Side-chain changes in a minibinder for a bacterial HEPN domain protein

The target is a bacterial HEPN domain-containing protein, possibly a single domain of it. Its site is largely helical, with hydrophobic side chains lying among basic and acidic ones.

Target sequence: MTNISLAQSYLTKAKKRLKILDVLMSEAAYSDVIREAQEIVEPALKGMLRHVGIEPPHWHDVGGLLLEHRDRFPEPVLAHLEEMAAISTWLRKERELSFSGDLDFIPTAEYTLEDARKAIEGAILSVRLAEAVIPWPER

The starting design, a 64-residue minibinder: NRIAESDRADARRLIYIFRHFNLAPDKLPLLIQAIRSFIEDVPDEEGRRQLEELLRQAEAKQRQ

Modelled complex:
Amino acid sequence: MTNISLAQSYLTKAKKRLKILDVLMSEAAYSDVIREAQEIVEPALKGMLRHVGIEPPHWHDVGGLLLEHRDRFPEPVLAHLEEMAAISTWLRKERELSFSGDLDFIPTAEYTLEDARKAIEGAILSVRLAEAVIPWPER
Amino acid sequence: NRIAESDRADARRLIYIFRHFNLAPDKLPLLIQAIRSFIEDVPDEEGRRQLEELLRQAEAKQRQ
């Protein structure tokens, strides 16, 4: 039995939060999908930073920091880093535009099905990239 | 600590979803699966009890 690293804890949290997205989509709760996707992308990317020896900062959008340190990531991840950083920035911006407060689920902006699909695809990508970086000894 | 606060935030989010959406029958098992997943990692006794109570409520609704 090995101890779970902090990077692995971030990844685990992101993976568990993915399960919530299908429920929200089934309810056409697109603004909630956007907000929940940001809550998945943030820990996934912070886990990647932690794994490569960078303490994650306190702010929510760390995609730019991944780009600054791209030399620390393997080629399969590098191919997607710019896309991932753009998604992280987009989700952070949409969270600000929703404006309902940091702790509440208040659907205050209109989002489309296409917006929600983009957010889900981004969240899935972030977990896939984090899985490629952060070793998990048990499958 | 920050992890325990994150786990409490997740519990609140799952409670919100259960109480504010009229989930289709084929989606209620997905919520139950999510709740079970979070219970396993919650070190905080209060957060775990909240999720266990939510799980009981969701399972009872599923049987209705």

All structures and binding effects here are computed predictions, not experimental measurements. Each variant is made from, and compared with, the template, meaning the best design so far. Residues belong to the binder unless marked as the target's.

1. Claim: changing Asp10 to Lys and Gln33 to Met makes a better binder. Agree or disagree? Prediction: disagree; it binds far worse. In helix 1, Asp10 forms salt bridges with target Lys13 and Arg17, while Gln33 in helix 2 has no lasting contact. The variant cannot be placed reliably on the target, plausibly because lysine brings positive charge to an already positive patch.

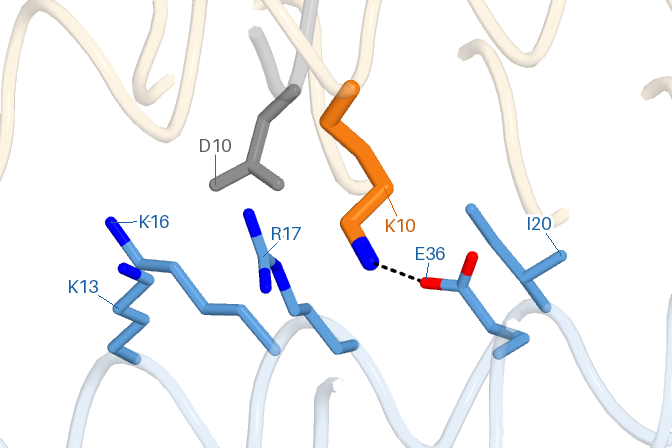
Asp10 to Lys, with the old side chain gray, the new one orange, and target residues including Lys13 and Arg17 blue. The close-ups each come from a single predicted structure, whose polar contacts are dashed; the text goes by what most predictions agree on, which may be fewer bonds.

2. If Arg2 to Trp is made, would you call the result a stronger or weaker binder? Prediction: stronger. Near the start of helix 1, arginine only grazes target His58, whereas tryptophan rests against target Tyr10, Lys13 and Pro43. Its broad ring probably buries surface that arginine leaves open. This variant becomes the template.

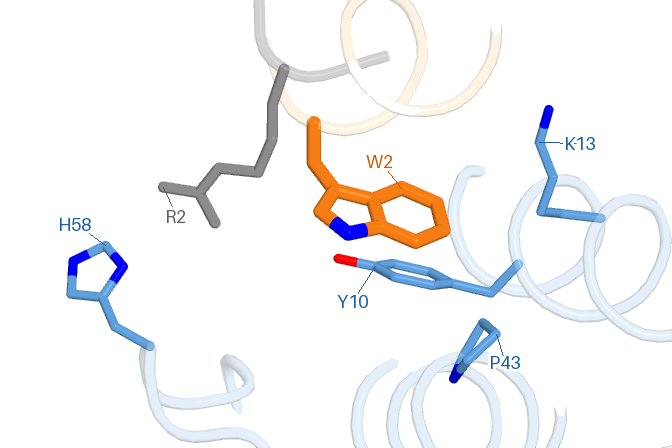
Arg2 to Trp, with target Tyr10, Lys13, Pro43 and His58.

3. For Asp10 to Thr with Arg13 to Val, which way does binding move, if at all? Prediction: sharply downward. Thr10 hydrogen bonds to target Arg17 but cannot make aspartate's salt bridges. A turn along helix 1, Val13 still touches target Glu36 but lacks arginine's salt bridge to it. Losing charge pairing at both positions is the likely cost.

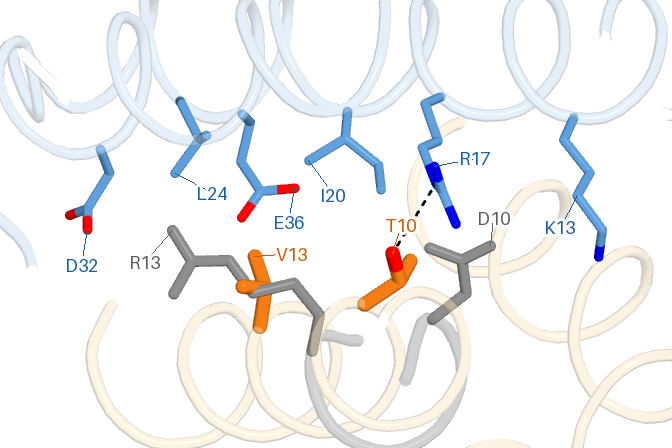
Arg13 to Val and Asp10 to Thr, with target Lys13, Arg17 and Glu36.

4. Does Pro29 to Ala with Ala34 to Ile impair binding? Prediction: no, it improves binding. In helix 2, Ala34 scarcely reaches target Lys19, while isoleucine lies against target Lys19 and Ile20, apparently filling spare room. Position 29 has no lasting contact either way, though alanine may favor the helix, so the credit cannot be divided. Both changes enter the template.

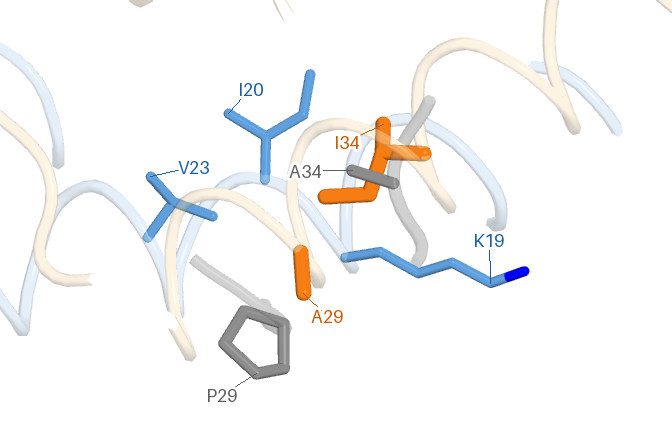
Ala34 to Ile and Pro29 to Ala, with target Lys19, Ile20 and Val23.

5. Does Arg13 to Ile with Phe38 to Trp give better affinity than the template has? Prediction: no, poorer affinity. Ile13 touches target Glu36 without the salt bridge. In helix 2, Phe38 sits against target Lys16, Arg17 and Ile20, and the bulkier tryptophan loses the arginine contact. Ser37 also loses its backbone hydrogen bond with target Lys16, suggesting a disturbed fit.

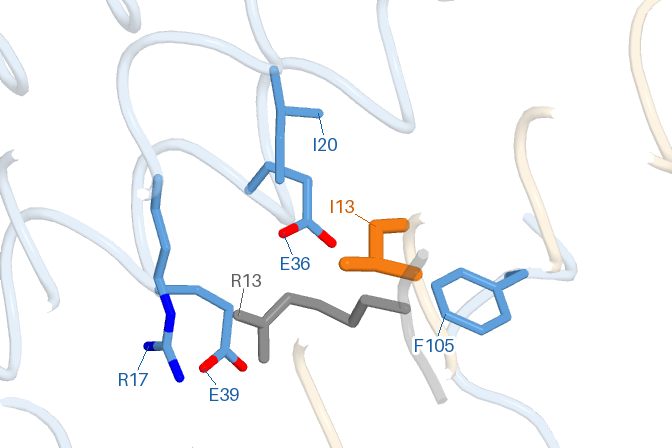
Arg13 to Ile, with target Arg17, Glu36 and Glu39.

6. Does Ser6 to Gln raise binding? Prediction: it doesn't; binding is flat. Either side chain hydrogen bonds from helix 1 to target Arg17. Glutamine also leans on target Lys13, but Trp2 loses contact with that lysine, so gain and loss may cancel. The template keeps serine.

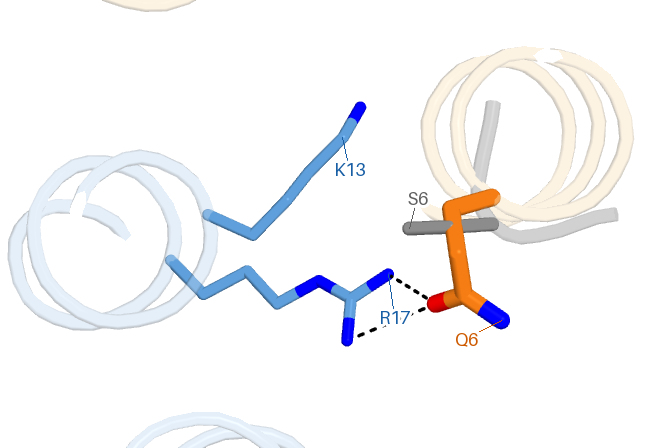
Ser6 to Gln, with target Lys13 and Arg17.

7. Claim: Phe21 to Lys with Asn22 to Lys beats the template. Agree or disagree? Prediction: disagree; it binds worse. From the loop between the helices, Phe21 covers target Leu24, Glu27 and Ala29. Lys21 trades this for a salt bridge with target Asp32, seemingly too little return for the lost packing. Position 22 only brushes target Glu27 in either form.

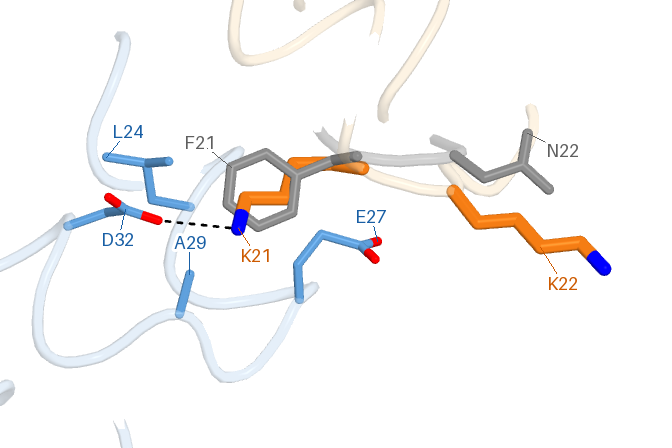
Phe21 to Lys and Asn22 to Lys, with target Leu24, Glu27, Ala29 and Asp32.

8. With Arg13 to Tyr and Phe38 to Ile, is the binder stronger or weaker? Prediction: weaker. Tyr13 hydrogen bonds to target Asp32 and touches target Glu36 and Phe105, but forfeits the salt bridge. Ile38 retains target Lys16 while losing target Arg17 and Ile20. Tyrosine's new contacts apparently do not cover these losses.

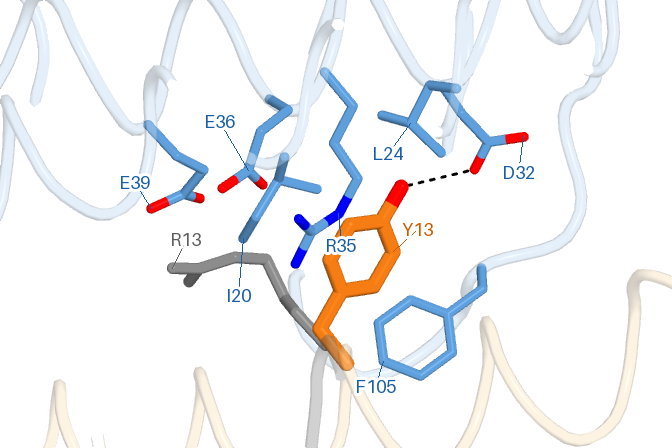
Arg13 to Tyr, with target Asp32, Glu36 and Phe105.

9. In which direction, if any, do Asp7 to Glu and Phe38 to Glu move binding? Prediction: downward. In helix 1, Glu7 preserves the salt bridge with target Lys13. Glu38 merely skims target Lys13 and Lys16, and Ser37 loses its backbone hydrogen bond. Despite the positive charges nearby, position 38 seems to need nonpolar bulk, which can lie along the carbon stems of lysine and arginine.

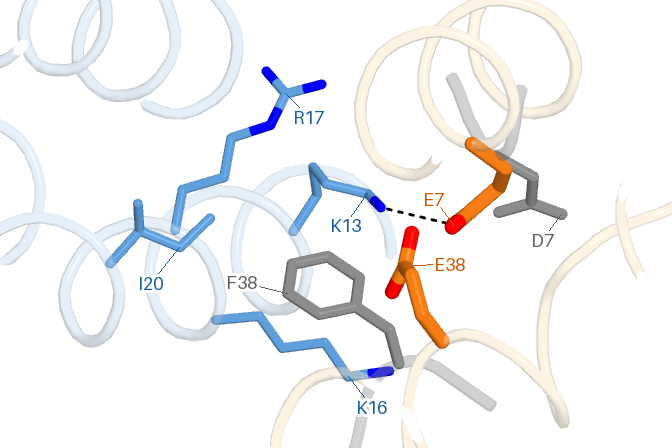
Phe38 to Glu and Asp7 to Glu, with target Lys13, Lys16, Arg17 and Ile20.

10. Does Ala9 to Ser with His20 to Arg impair binding? Prediction: no, binding improves. Neither original helix 1 residue has a lasting contact, and Ser9 and Arg20 only graze target Glu39 and Asp32, respectively. Arginine may be attracted to the acidic surface from a distance, but the contacts do not explain the gain. Both changes join the template.

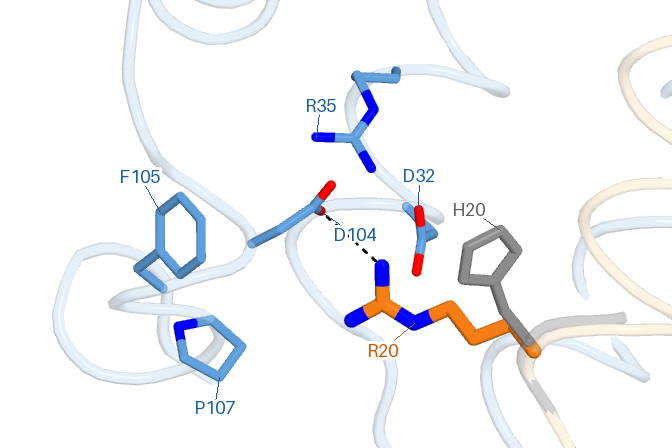
His20 to Arg, with target Asp32, Arg35, Asp104 and Phe105.

11. Does Leu30 to Phe with Phe38 to Gln give better affinity? Prediction: no, poorer affinity. In helix 2, Phe30 keeps leucine's contact with target Val23 and adds target Lys19. Gln38, however, hardly reaches target Lys13 and Lys16. A ring added at position 30 does not appear to replace the packing lost at 38.

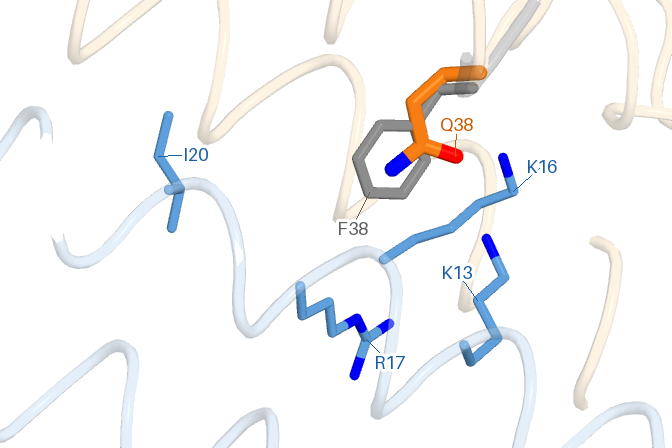
Phe38 to Gln, with target Lys13, Lys16, Arg17 and Ile20.

12. Does Arg13 to His with Phe21 to Asn raise binding? Prediction: it doesn't; it lowers it greatly. His13 offers target Glu36 a hydrogen bond in place of a salt bridge and loses contact with target Glu39. Asn21 still meets target Glu27 but leaves target Leu24 and Ala29. Weaker charge pairing and lost packing may both contribute.

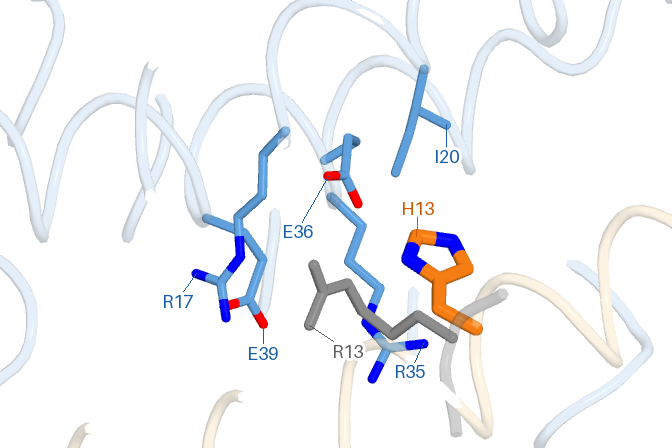
Arg13 to His, with target Arg17, Glu36 and Glu39.

13. Claim: Ser6 to Gln with Lys27 to Thr betters the template. Agree or disagree? Prediction: disagree; it is about equal. Gln6 again takes over Trp2's contact with target Lys13. Early in helix 2, position 27 shifts from target Ser26 to target Val23, which Leu23 stops touching. Contacts seem simply to change hands, and neither change is kept.

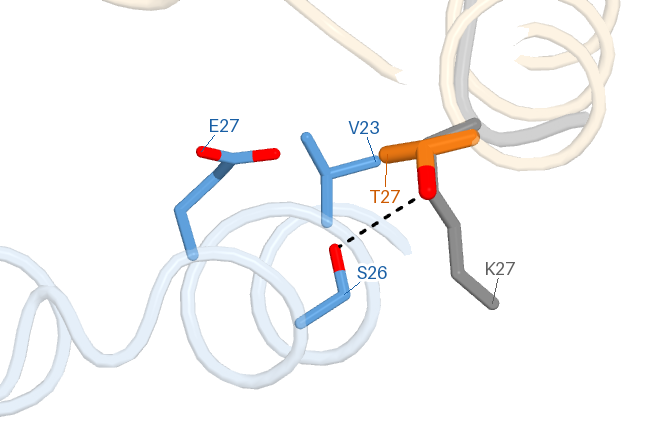
Lys27 to Thr, with target Val23, Ser26 and Glu27.

14. Would Leu14 to Val with Phe21 to Met make a stronger or weaker binder? Prediction: much weaker. From helix 1, Leu14 presses against target Ile20, which the shorter valine scarcely reaches. Met21 keeps only target Glu27 among the ring's partners, and Tyr16 loses its hydrogen bond to target Asp32. Both replacements are hydrophobic, so reach and shape probably matter too.

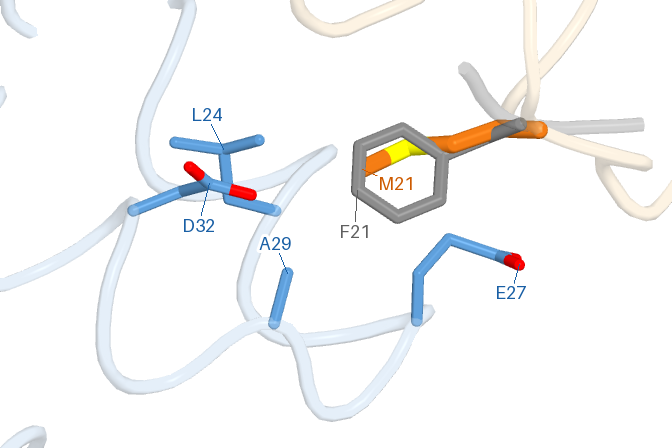
Phe21 to Met, with target Leu24, Glu27 and Ala29.

15. For Asp10 to Ser with Arg13 to Tyr, which way does binding go, if anywhere? Prediction: steeply downward. The salt bridges to target Lys13, Arg17 and Glu36 disappear, while Ser10 hydrogen bonds to target Arg17 and Tyr13 to target Asp32. Phe38 also loses target Arg17 and Ile20. Neutral hydrogen bonding groups look like poor substitutes for these charges.

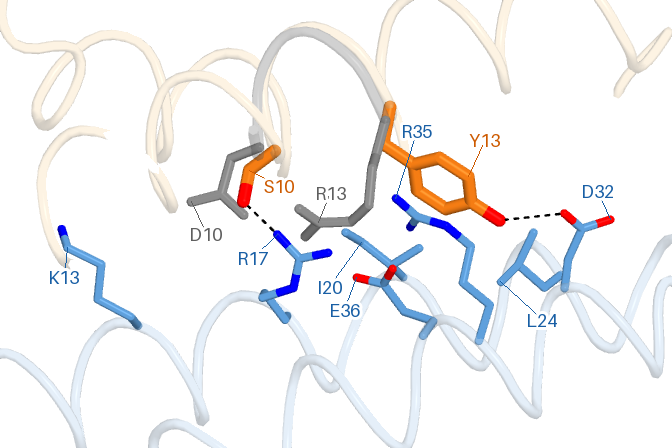
Arg13 to Tyr and Asp10 to Ser, with target Lys13, Arg17, Asp32 and Glu36.

16. Does Phe21 to His with Leu31 to Ala impair binding? Prediction: yes, severely. The more polar histidine ring touches target Glu27 and hydrogen bonds to target Asp32, but no longer covers target Leu24 and Ala29. Position 31 in helix 2 only skims target Val23 before and after, so any cost there may lie in the binder's own fold.

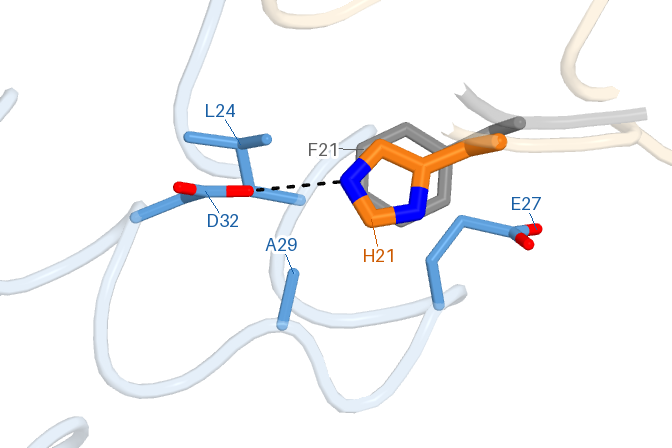
Phe21 to His, with target Leu24, Glu27, Ala29 and Asp32.

17. Does Leu31 to Val with Ile34 to Leu give better affinity? Prediction: no, far poorer affinity. Val31 gains firmer contact with target Val23 as Leu23 loses it, and Leu34 meets target Lys19 and Ile20 as isoleucine does. These contacts do not explain so large a drop, though altered branching could disturb how helix 2 sits.

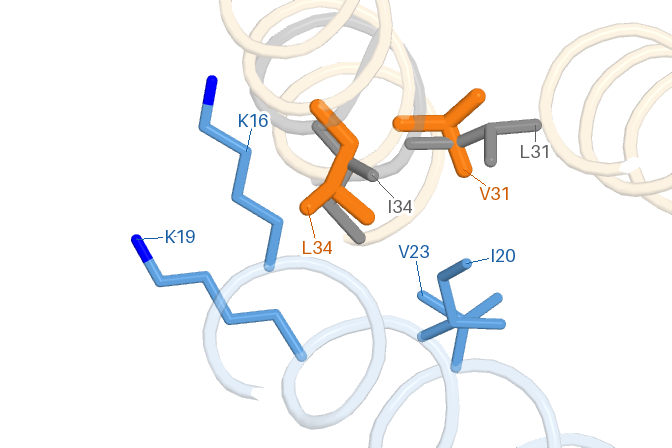
Ile34 to Leu and Leu31 to Val, with target Lys19, Ile20 and Val23.

18. Does Asp7 to Tyr with Arg20 to Tyr raise binding? Prediction: it doesn't; binding stays level. Tyr7 lies against target Lys13, perhaps offsetting the lost salt bridge, and Ser6 moves its hydrogen bond from target Arg17 to that lysine. Tyr20 gives up only a faint contact with target Asp32. The template stands.

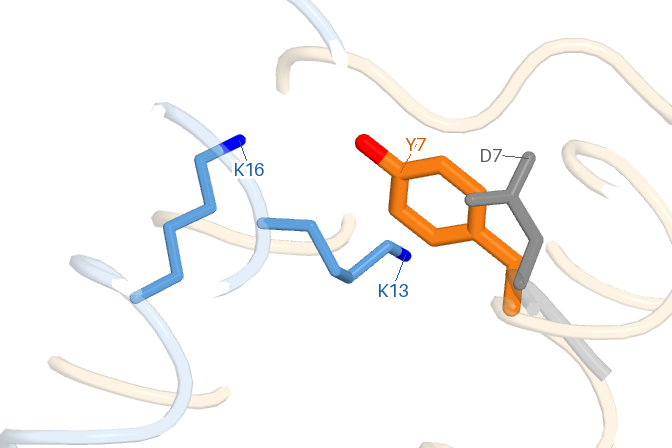
Asp7 to Tyr, with target Lys13 and Lys16.

19. Claim: Ile3 to Thr with Ser37 to Tyr makes a better binder. Agree or disagree? Prediction: disagree; binding is comparable. Position 3 in helix 1 stays at the fringe, near target Ser9. In helix 2, Tyr37 keeps the backbone hydrogen bond with target Lys16 and adds packing against target Lys16 and Lys19. These flexible lysines may offer little reward, and neither change is kept.

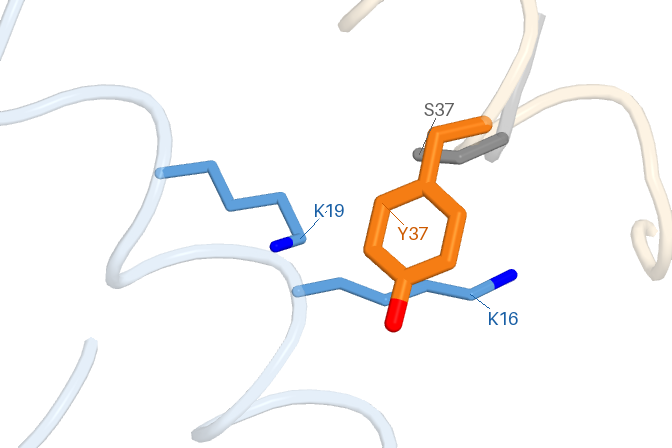
Ser37 to Tyr, with target Lys16 and Lys19.

The best design overall is variant 10, carrying Arg2 to Trp, Ala9 to Ser, His20 to Arg, Pro29 to Ala and Ala34 to Ile. It is predicted to bind far better than the start, with a confidently modelled interface.

Its sequence: NWIAESDRSDARRLIYIFRRFNLAPDKLALLIQIIRSFIEDVPDEEGRRQLEELLRQAEAKQRQ

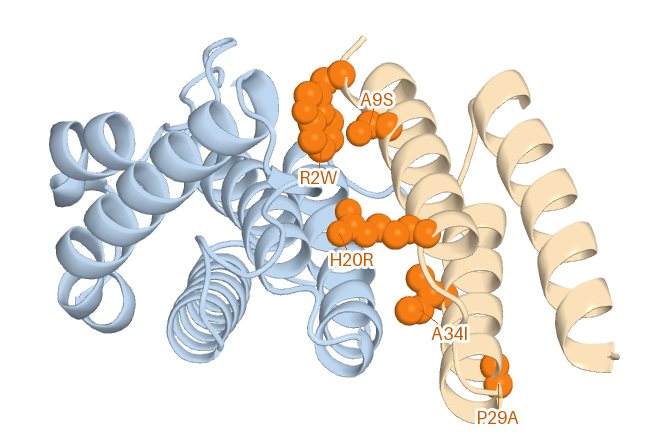
The whole final complex, with the target pale blue, the binder pale orange, and side chains that differ from the start as orange spheres.

What, then, does this target want? The predictions favor well-fitted hydrophobic side chains: Trp2 against target Tyr10, Lys13 and Pro43, Phe21 over target Leu24 and Ala29, and Leu14, Ile34 and Phe38 around target Ile20. They also favor opposite charges, with Asp10 facing target Lys13 and Arg17, and Arg13 facing target Glu36. Of these, only Trp2 is tested alone, so the rest are inferred from paired changes.

Positions 3, 6, 7, 27 and 37 appear to tolerate the replacements tried. The predictions argue against removing the charges at 10 and 13, replacing the phenylalanine at 21 or 38, and assuming that similar hydrophobic side chains are interchangeable at 14, 31 and 34.